The surface covered by the nanobody in this study lay mostly near the N-terminus of the HigB-1 toxin from Neisseria zoodegmatis: an opening stretch of loop, the adjoining helix, and a nearby strand.

Target sequence: MIKSFKHKGLAIFFETGNKAGIQANHAEKLKLQLSALNRATSPRDVNAPGWQLHQLSGNLKDHWSIKVNGNWRITFRFNGNDVEVVDYQDYH

Starting nanobody: QVQLQESGGGLVQAGGSLRLSCAASGSVLSDAITTWYRQAPGKQREWVATMTDDGSIIYASSVEGRFTLSRDNAKNTVYLQMNSLKPEDTAVYYCNLFYDYWFYWGQGTQVTVSS

This is the structural model for those sequences.
Amino acid sequence: MIKSFKHKGLAIFFETGNKAGIQANHAEKLKLQLSALNRATSPRDVNAPGWQLHQLSGNLKDHWSIKVNGNWRITFRFNGNDVEVVDYQDYH
Amino acid sequence: QVQLQESGGGLVQAGGSLRLSCAASGSVLSDAITTWYRQAPGKQREWVATMTDDGSIIYASSVEGRFTLSRDNAKNTVYLQMNSLKPEDTAVYYCNLFYDYWFYWGQGTQVTVSS
């Protein structure tokens, strides 16, 4: 279950469907990815084709990344069965 | 740690009104995003309304024009004024707070609208 977001606009989109704080053309994929994250209990539960799941390195070693579109990614960490600090940003 | 307590639910006739309250521990509401959800038995939880931290308010289409969010920062309380109630508004209503990057939930308050 998602317990926290670092990105406010993504949190509002997750709760309400309001797109004002996200890239509007990402909405359908973000909905699928956030729904999967909310049900996930481990990183493998979000290892879907085309999502390019990978673990981050350095001081983000407990964090994971999945691709949204273009250079945009969702990053997050697990704490037991929960997902925390979900972020959404352009990684160019 | 933020704690939330909903109140103000009850039994009301169709066409009637109720005001729900969500009291938060601490002085957090001016920096928080507050959302009401509702859940009828055997149904998925439904988004009702959200007040963002900048004071913007958005409503679900099913309640727009009938429900009004407001906030009293001195009392650390958010209100959901529910007018023109219908039997389909019958549910447990939950307050949710997004504060300092975390979600907090209340216990819920029952609203029953009789025809």

All structures and binding outcomes here came from computation, with nothing measured. Residues were numbered sequentially along each chain, not by an antibody scheme. Every swap was made in the binder, on the best design so far, called the current lead. The starting nanobody had no reliable docked pose, so its contacts were unknown.

The first mutant combined Thr50→Lys in CDR2 with Asn96→Gly in CDR3. Honestly, it looked like a step backward in predicted binding. Its pose remained uncertain, leaving no contacts to explain the drop.

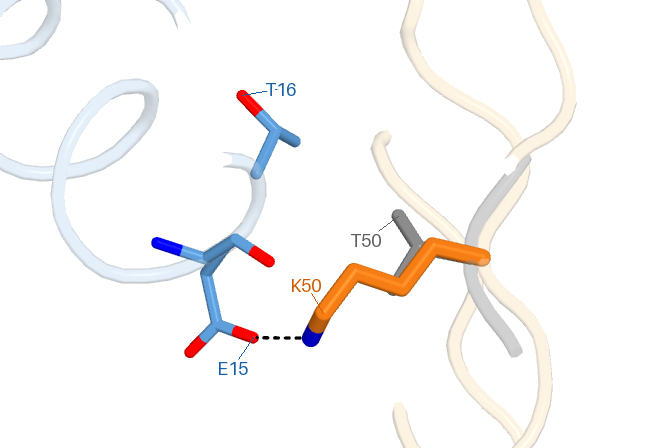
Thr50→Lys near target Glu15 and Thr16, with the old binder laid onto the new pose; in close-ups the old side chain is gray, the new one orange and target residues blue. Dashes in these pictures mark polar contacts in a single prediction; some don't hold up in repeat predictions, and the text doesn't count them.

Phe98→Leu and Trp102→Arg replaced two CDR3 aromatics. The variant behaved as a compromised binder in the model. It too lacked a dependable pose, and neither swap could be singled out.

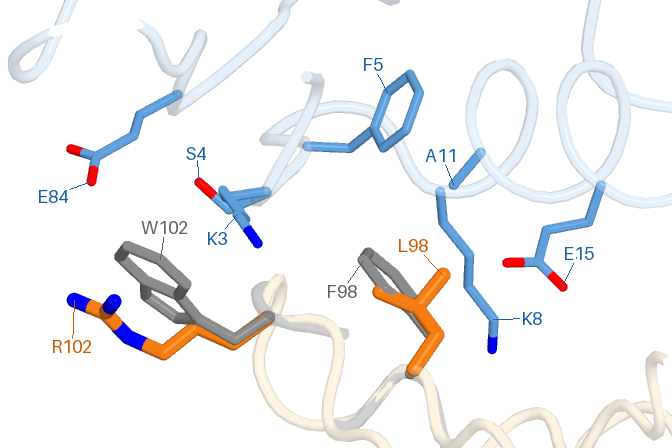
Phe98→Leu and Trp102→Arg with target Lys3, Phe5, Ala11 and Glu84.

Asp53→Trp exchanged a small acid in CDR2 for a bulky ring. The predicted effect was weaker binding, again without a trustworthy interface to inspect.

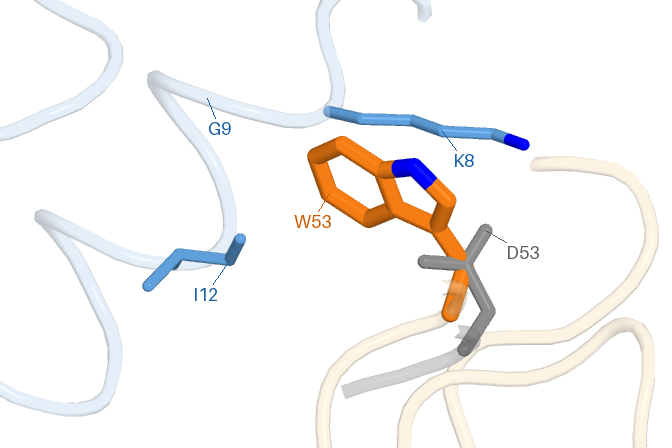
Asp53→Trp with target Lys8, Gly9 and Ile12.

Trp102→Phe kept a CDR3 aromatic but shrank it. This mutant was expected to associate less readily than the current lead. Its placement stayed unresolved, though the result hinted that the larger ring mattered.

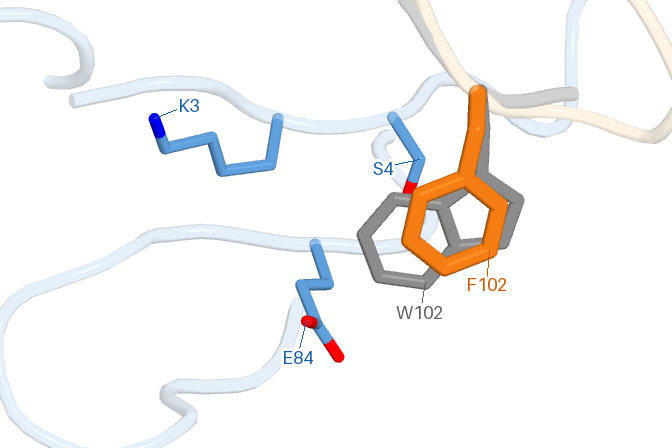
Trp102→Phe with target Lys3, Ser4 and Glu84.

Tyr101→Leu and Phe103→Tyr altered the CDR3 residues flanking that tryptophan. The pair looked like a setback for computed binding, and no firm pose emerged.

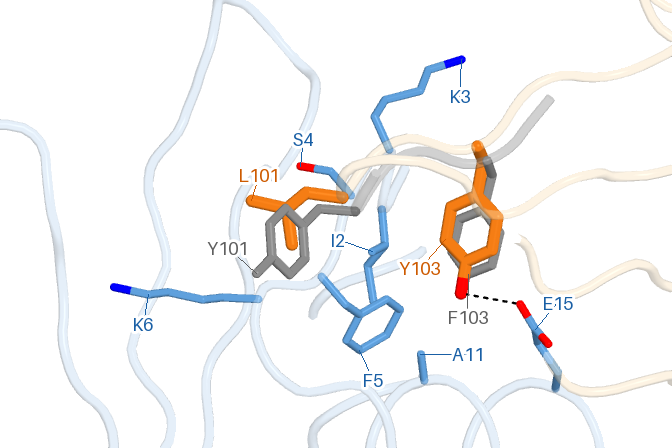
Tyr101→Leu and Phe103→Tyr with target Lys3, Phe5, Lys6 and Glu15.

Tyr101→Pro and Phe103→Ala removed both of those rings. The variant was modelled as a poorer binder. Proline restricts the backbone and lacks an amide hydrogen, but with docking still uncertain the cause was unknown.

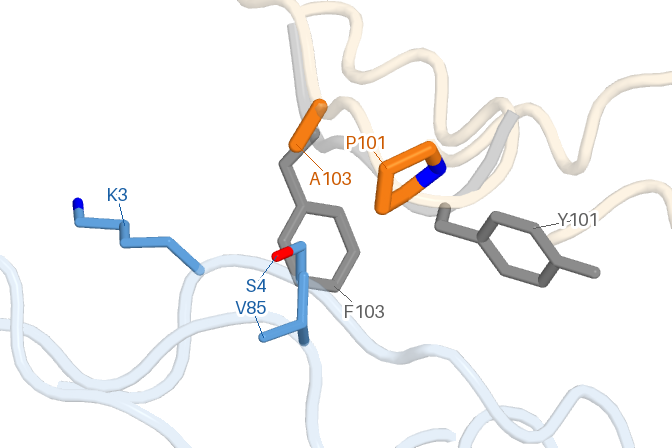
Tyr101→Pro and Phe103→Ala near target Lys3, Ser4 and Val85, with the old binder laid onto the new pose.

Tyr101→Gln put a flexible, neutral amide in place of the ring. Predicted binding became far stronger, and this mutant became the current lead, now with a well-defined pose. Gln101 formed a backbone-to-backbone hydrogen bond with target Phe5 and lay against Phe5 and Lys6. Tyrosine has the same backbone groups, so the gain probably came from a slimmer, polar side chain letting CDR3 settle along the target's loop.

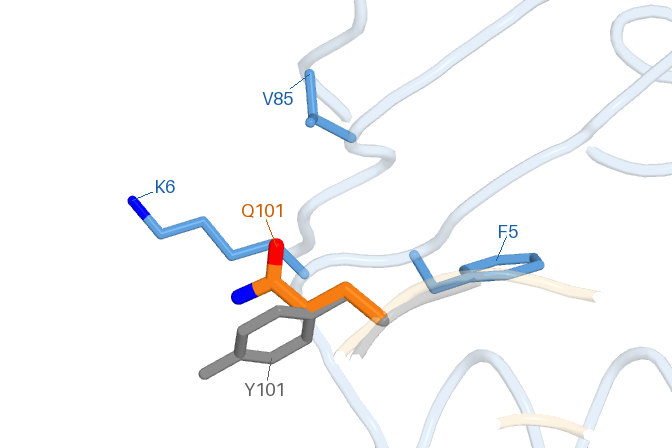
Tyr101→Gln with target Phe5, Lys6 and Val85.

Next came Asp53→Thr and Asn96→Ile. Asp53 had formed a salt bridge with target Lys8, while Asn96 had only grazed target Glu15. The mutant was predicted to associate far less readily than the current lead, and its pose became unreliable. Losing the charge pair was a plausible cause, though the isoleucine could also have contributed.

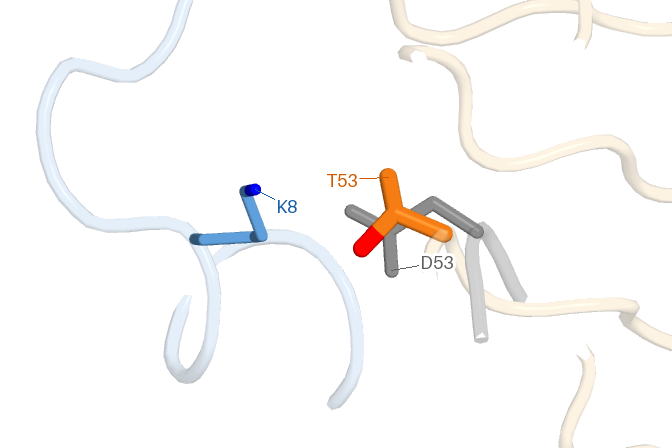
Asp53→Thr with target Lys8.

Ile58→His and Phe98→Met changed a CDR2 residue resting on target Asn18 and a ring set against target Phe5 and Ala11. Honestly, the prediction looked like a large step backward. No convincing pose survived. Flexible methionine may have been a poor substitute for a flat ring, but the swaps were not separated.

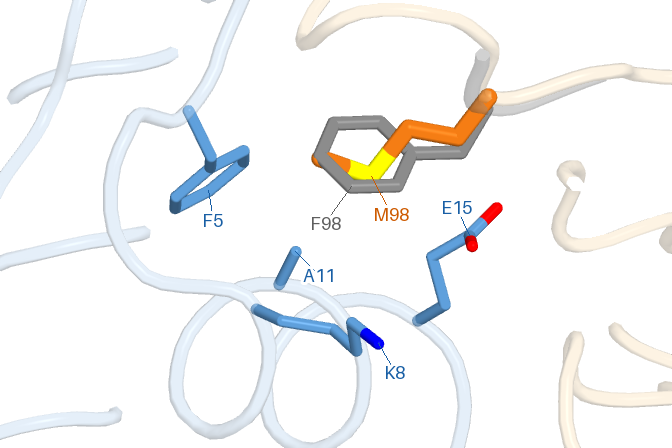
Phe98→Met with target Phe5, Lys8, Ala11 and Glu15.

Asn96→Asp, at the edge of target Glu15, was paired with Phe103→Tyr. Phe103 had contacted target Ile2, Lys3, Phe5, Phe14 and Glu15, and its backbone had hydrogen-bonded to that of Lys3. The variant behaved as a badly compromised binder in the model and could not be placed with confidence. A new acid beside Glu15 may have been repelled, and the added hydroxyl was another suspect.

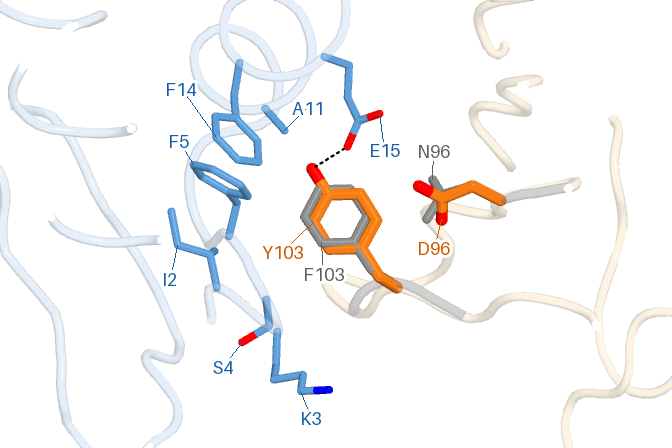
Asn96→Asp and Phe103→Tyr with target Lys3, Phe5, Phe14 and Glu15.

Ile58→Thr and Gln101→Tyr replaced the side chains lying on target Asn18 and on target Phe5 and Lys6, respectively. The computed effect was much weaker binding. The pose was uncertain again, as in the starting nanobody with the same tyrosine, although Thr58 might have added to the loss.

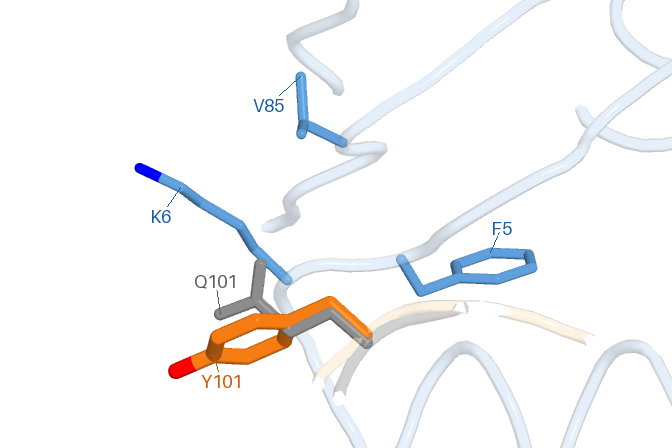
Gln101→Tyr with target Phe5, Lys6 and Val85.

Phe103→Arg placed a charge where the ring had nestled among target Ile2, Lys3, Phe5, Phe14 and Glu15. This mutant was expected to bind less readily than the current lead. Arg103 kept the backbone bond to Lys3 and much of the packing, adding a salt bridge with Glu15 and a hydrogen bond to the Ile2 backbone. Binder Tyr37 also gained a bond to the Glu15 backbone. However, binder Thr35 lost its hydrogen bond to Glu15, and Gln101 slipped off target Lys6. The new polar contacts apparently did not repay the disturbance of existing ones.

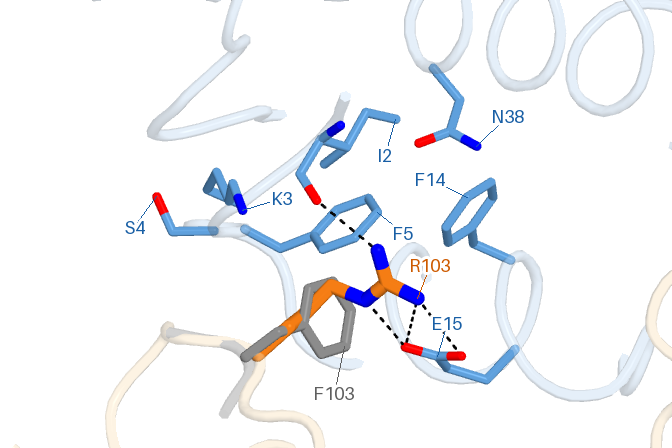
Phe103→Arg with target Ile2, Lys3, Phe5, Phe14 and Glu15.

Phe98→Leu came with Gln101→Lys. Both old residues had touched target Phe5, with Phe98 also on Ala11 and Gln101 on Lys6. The mutant looked like a step down in predicted affinity. Lys101 preserved the glutamine's contacts, but Leu98 left Phe5 and only brushed Ala11 and Glu15, while binder Ile33 lost touch with target Lys8. Thinner packing seemed the likelier cause, though a positive charge beside Lys6 could also have hurt.

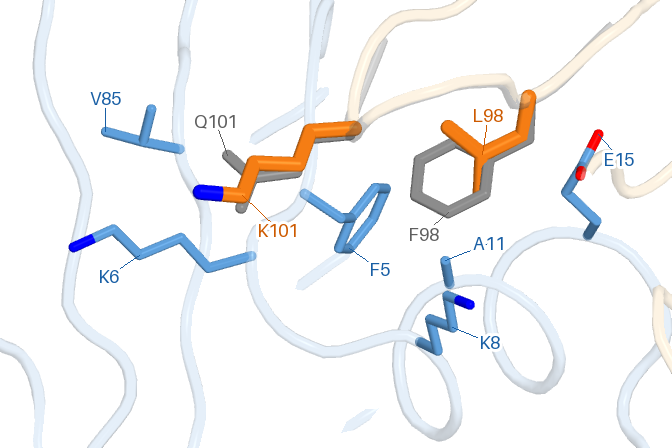
Phe98→Leu and Gln101→Lys with target Phe5, Lys6, Ala11 and Glu15.

Gln101→Leu tested a hydrophobic side chain where glutamine had met target Phe5 and Lys6. The variant was modelled as a far poorer binder. Leu101 retained the backbone bond and packing with Phe5 but lost Lys6. The backbone bond alone was evidently insufficient, and a longer side chain with a polar tip probably suited the neighbouring lysine better.

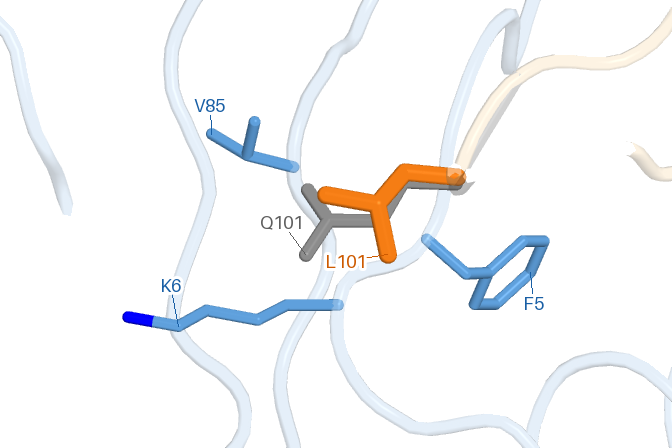
Gln101→Leu with target Phe5, Lys6 and Val85.

Gln101→Phe, at that same spot, was combined with Trp102→Asn, whose old ring had spanned target Lys3, Ser4 and Glu84. Predicted binding fell sharply, and no credible pose remained. Either swap might have sufficed, since an aromatic returned to position 101 and the broad surface of Trp102 disappeared.

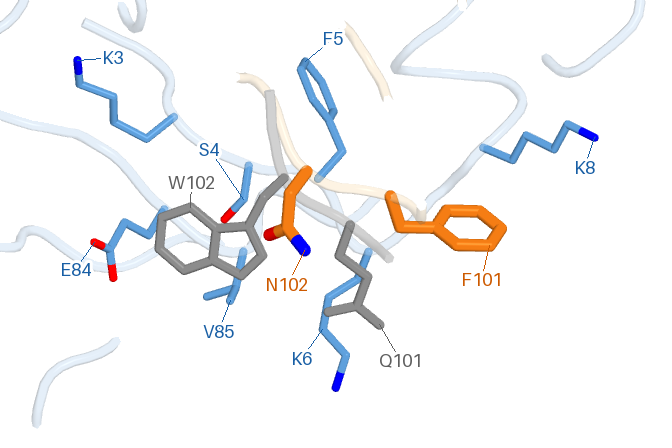
Gln101→Phe and Trp102→Asn with target Lys3, Ser4, Phe5, Lys6 and Glu84.

Ile33→Met in CDR1 accompanied Ile58→Ser. Ile33 had leaned on target Lys8 and Ile12, and Ile58 on target Asn18. The mutant was computed to associate less readily than the current lead. Met33 kept Ile12 and traded Lys8 for Glu15, while Ser58 left Asn18 and scarcely reached target Thr16. Serine was perhaps too small to cover the end of the helix, although methionine's share was unknown.

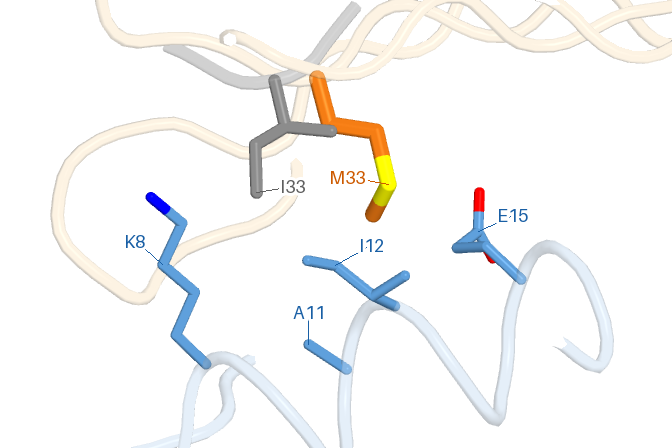
Ile33→Met with target Lys8, Ile12 and Glu15.

Ile58→Tyr and Phe103→Tyr put phenols at the contact with target Asn18 and in the cluster around target Phe5 and Phe14. Honestly, this looked like a step backward in the model. Tyr58 still met Asn18. Tyr103 kept the backbone bond to target Lys3 and hydrogen-bonded to Glu15, but lost Ile2 and Phe14, and binder Tyr37 gave up its own bond to Glu15. As with arginine, a polar group at 103 seemed to displace an existing partner of the glutamate, though Tyr58 could not be cleared.

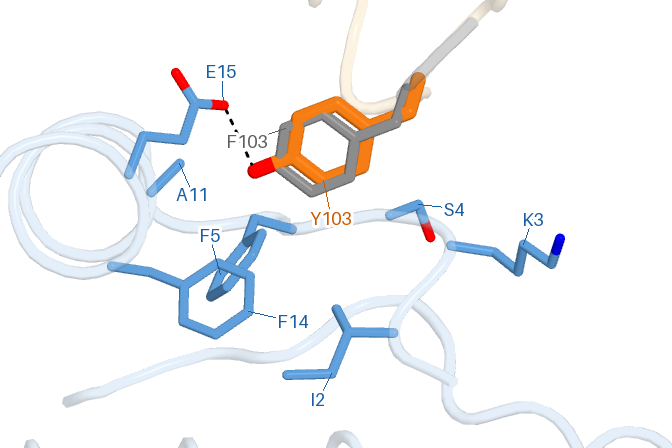
Phe103→Tyr with target Ile2, Lys3, Phe5, Phe14 and Glu15.

Ile33→Val and Ile58→Leu made conservative changes to the side chains on target Lys8 and Ile12 and on target Asn18, respectively. The variant behaved as an improved binder in the prediction and became the current lead. Val33 kept Ile12 but not Lys8, while Leu58 reached target Thr16 as well as Asn18. Leucine's different branching may have fitted the helix end better, but neither swap was tested alone.

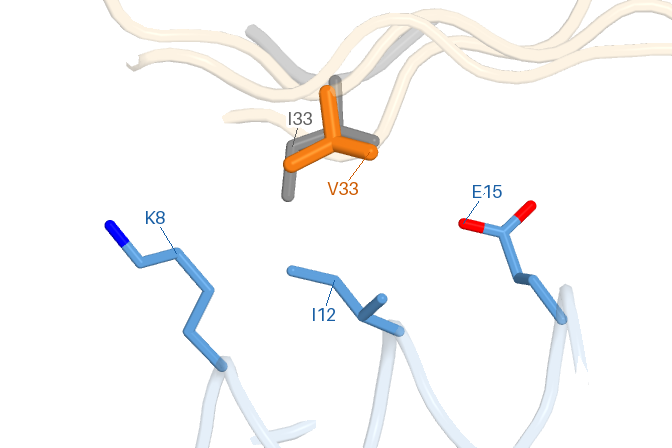
Ile33→Val with target Lys8, Ile12 and Glu15.

That design, carrying Tyr101→Gln, Ile33→Val and Ile58→Leu, was the best overall, with a confidently modelled interface and far stronger predicted binding than the start.

Final nanobody: QVQLQESGGGLVQAGGSLRLSCAASGSVLSDAVTTWYRQAPGKQREWVATMTDDGSILYASSVEGRFTLSRDNAKNTVYLQMNSLKPEDTAVYYCNLFYDQWFYWGQGTQVTVSS

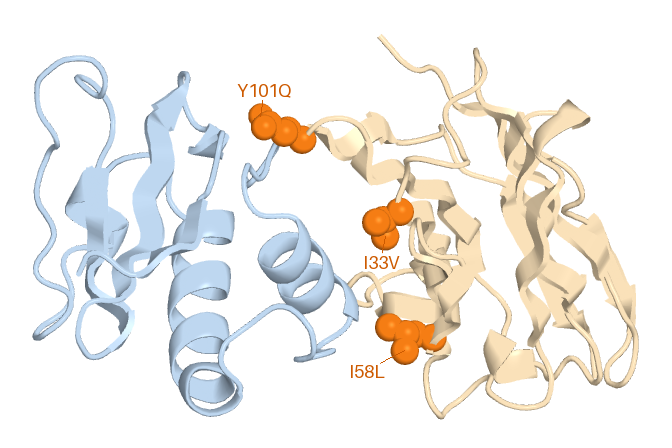
The whole final complex, with the target pale blue, the binder pale orange and the side chains that differ from the start as orange spheres.

The predictions favored a CDR3 that lay along the target's N-terminal loop, with binder positions 101 and 103 bonding backbone to backbone with target Phe5 and Lys3. The clearest preference was for slender, polar glutamine at 101, beside target Lys6. Around it they favored aromatics: Phe98 on target Phe5, Lys8 and Ala11, Trp102 across target Lys3, Ser4 and Glu84, and Phe103 against target Phe5 and Phe14.

Along the helix, the favored design paired binder Asp53 with target Lys8 and offered hydrogen bonds from Thr35 and Tyr37 to target Glu15. Binder Val33 covered target Ile12, Trp47 and Thr50 met target Thr16, and Leu58 bridged Thr16 and Asn18.

The models argued against tyrosine or leucine at 101, arginine at 103, a smaller ring at 102, and tryptophan in place of the acid at 53. More tentatively, since these came only in pairs, they disfavored losing the ring at 98, changing Asn96, or placing polar residues at 58 or tyrosine at 103. An extra polar contact with target Glu15 was no gain when an existing one was lost along with it.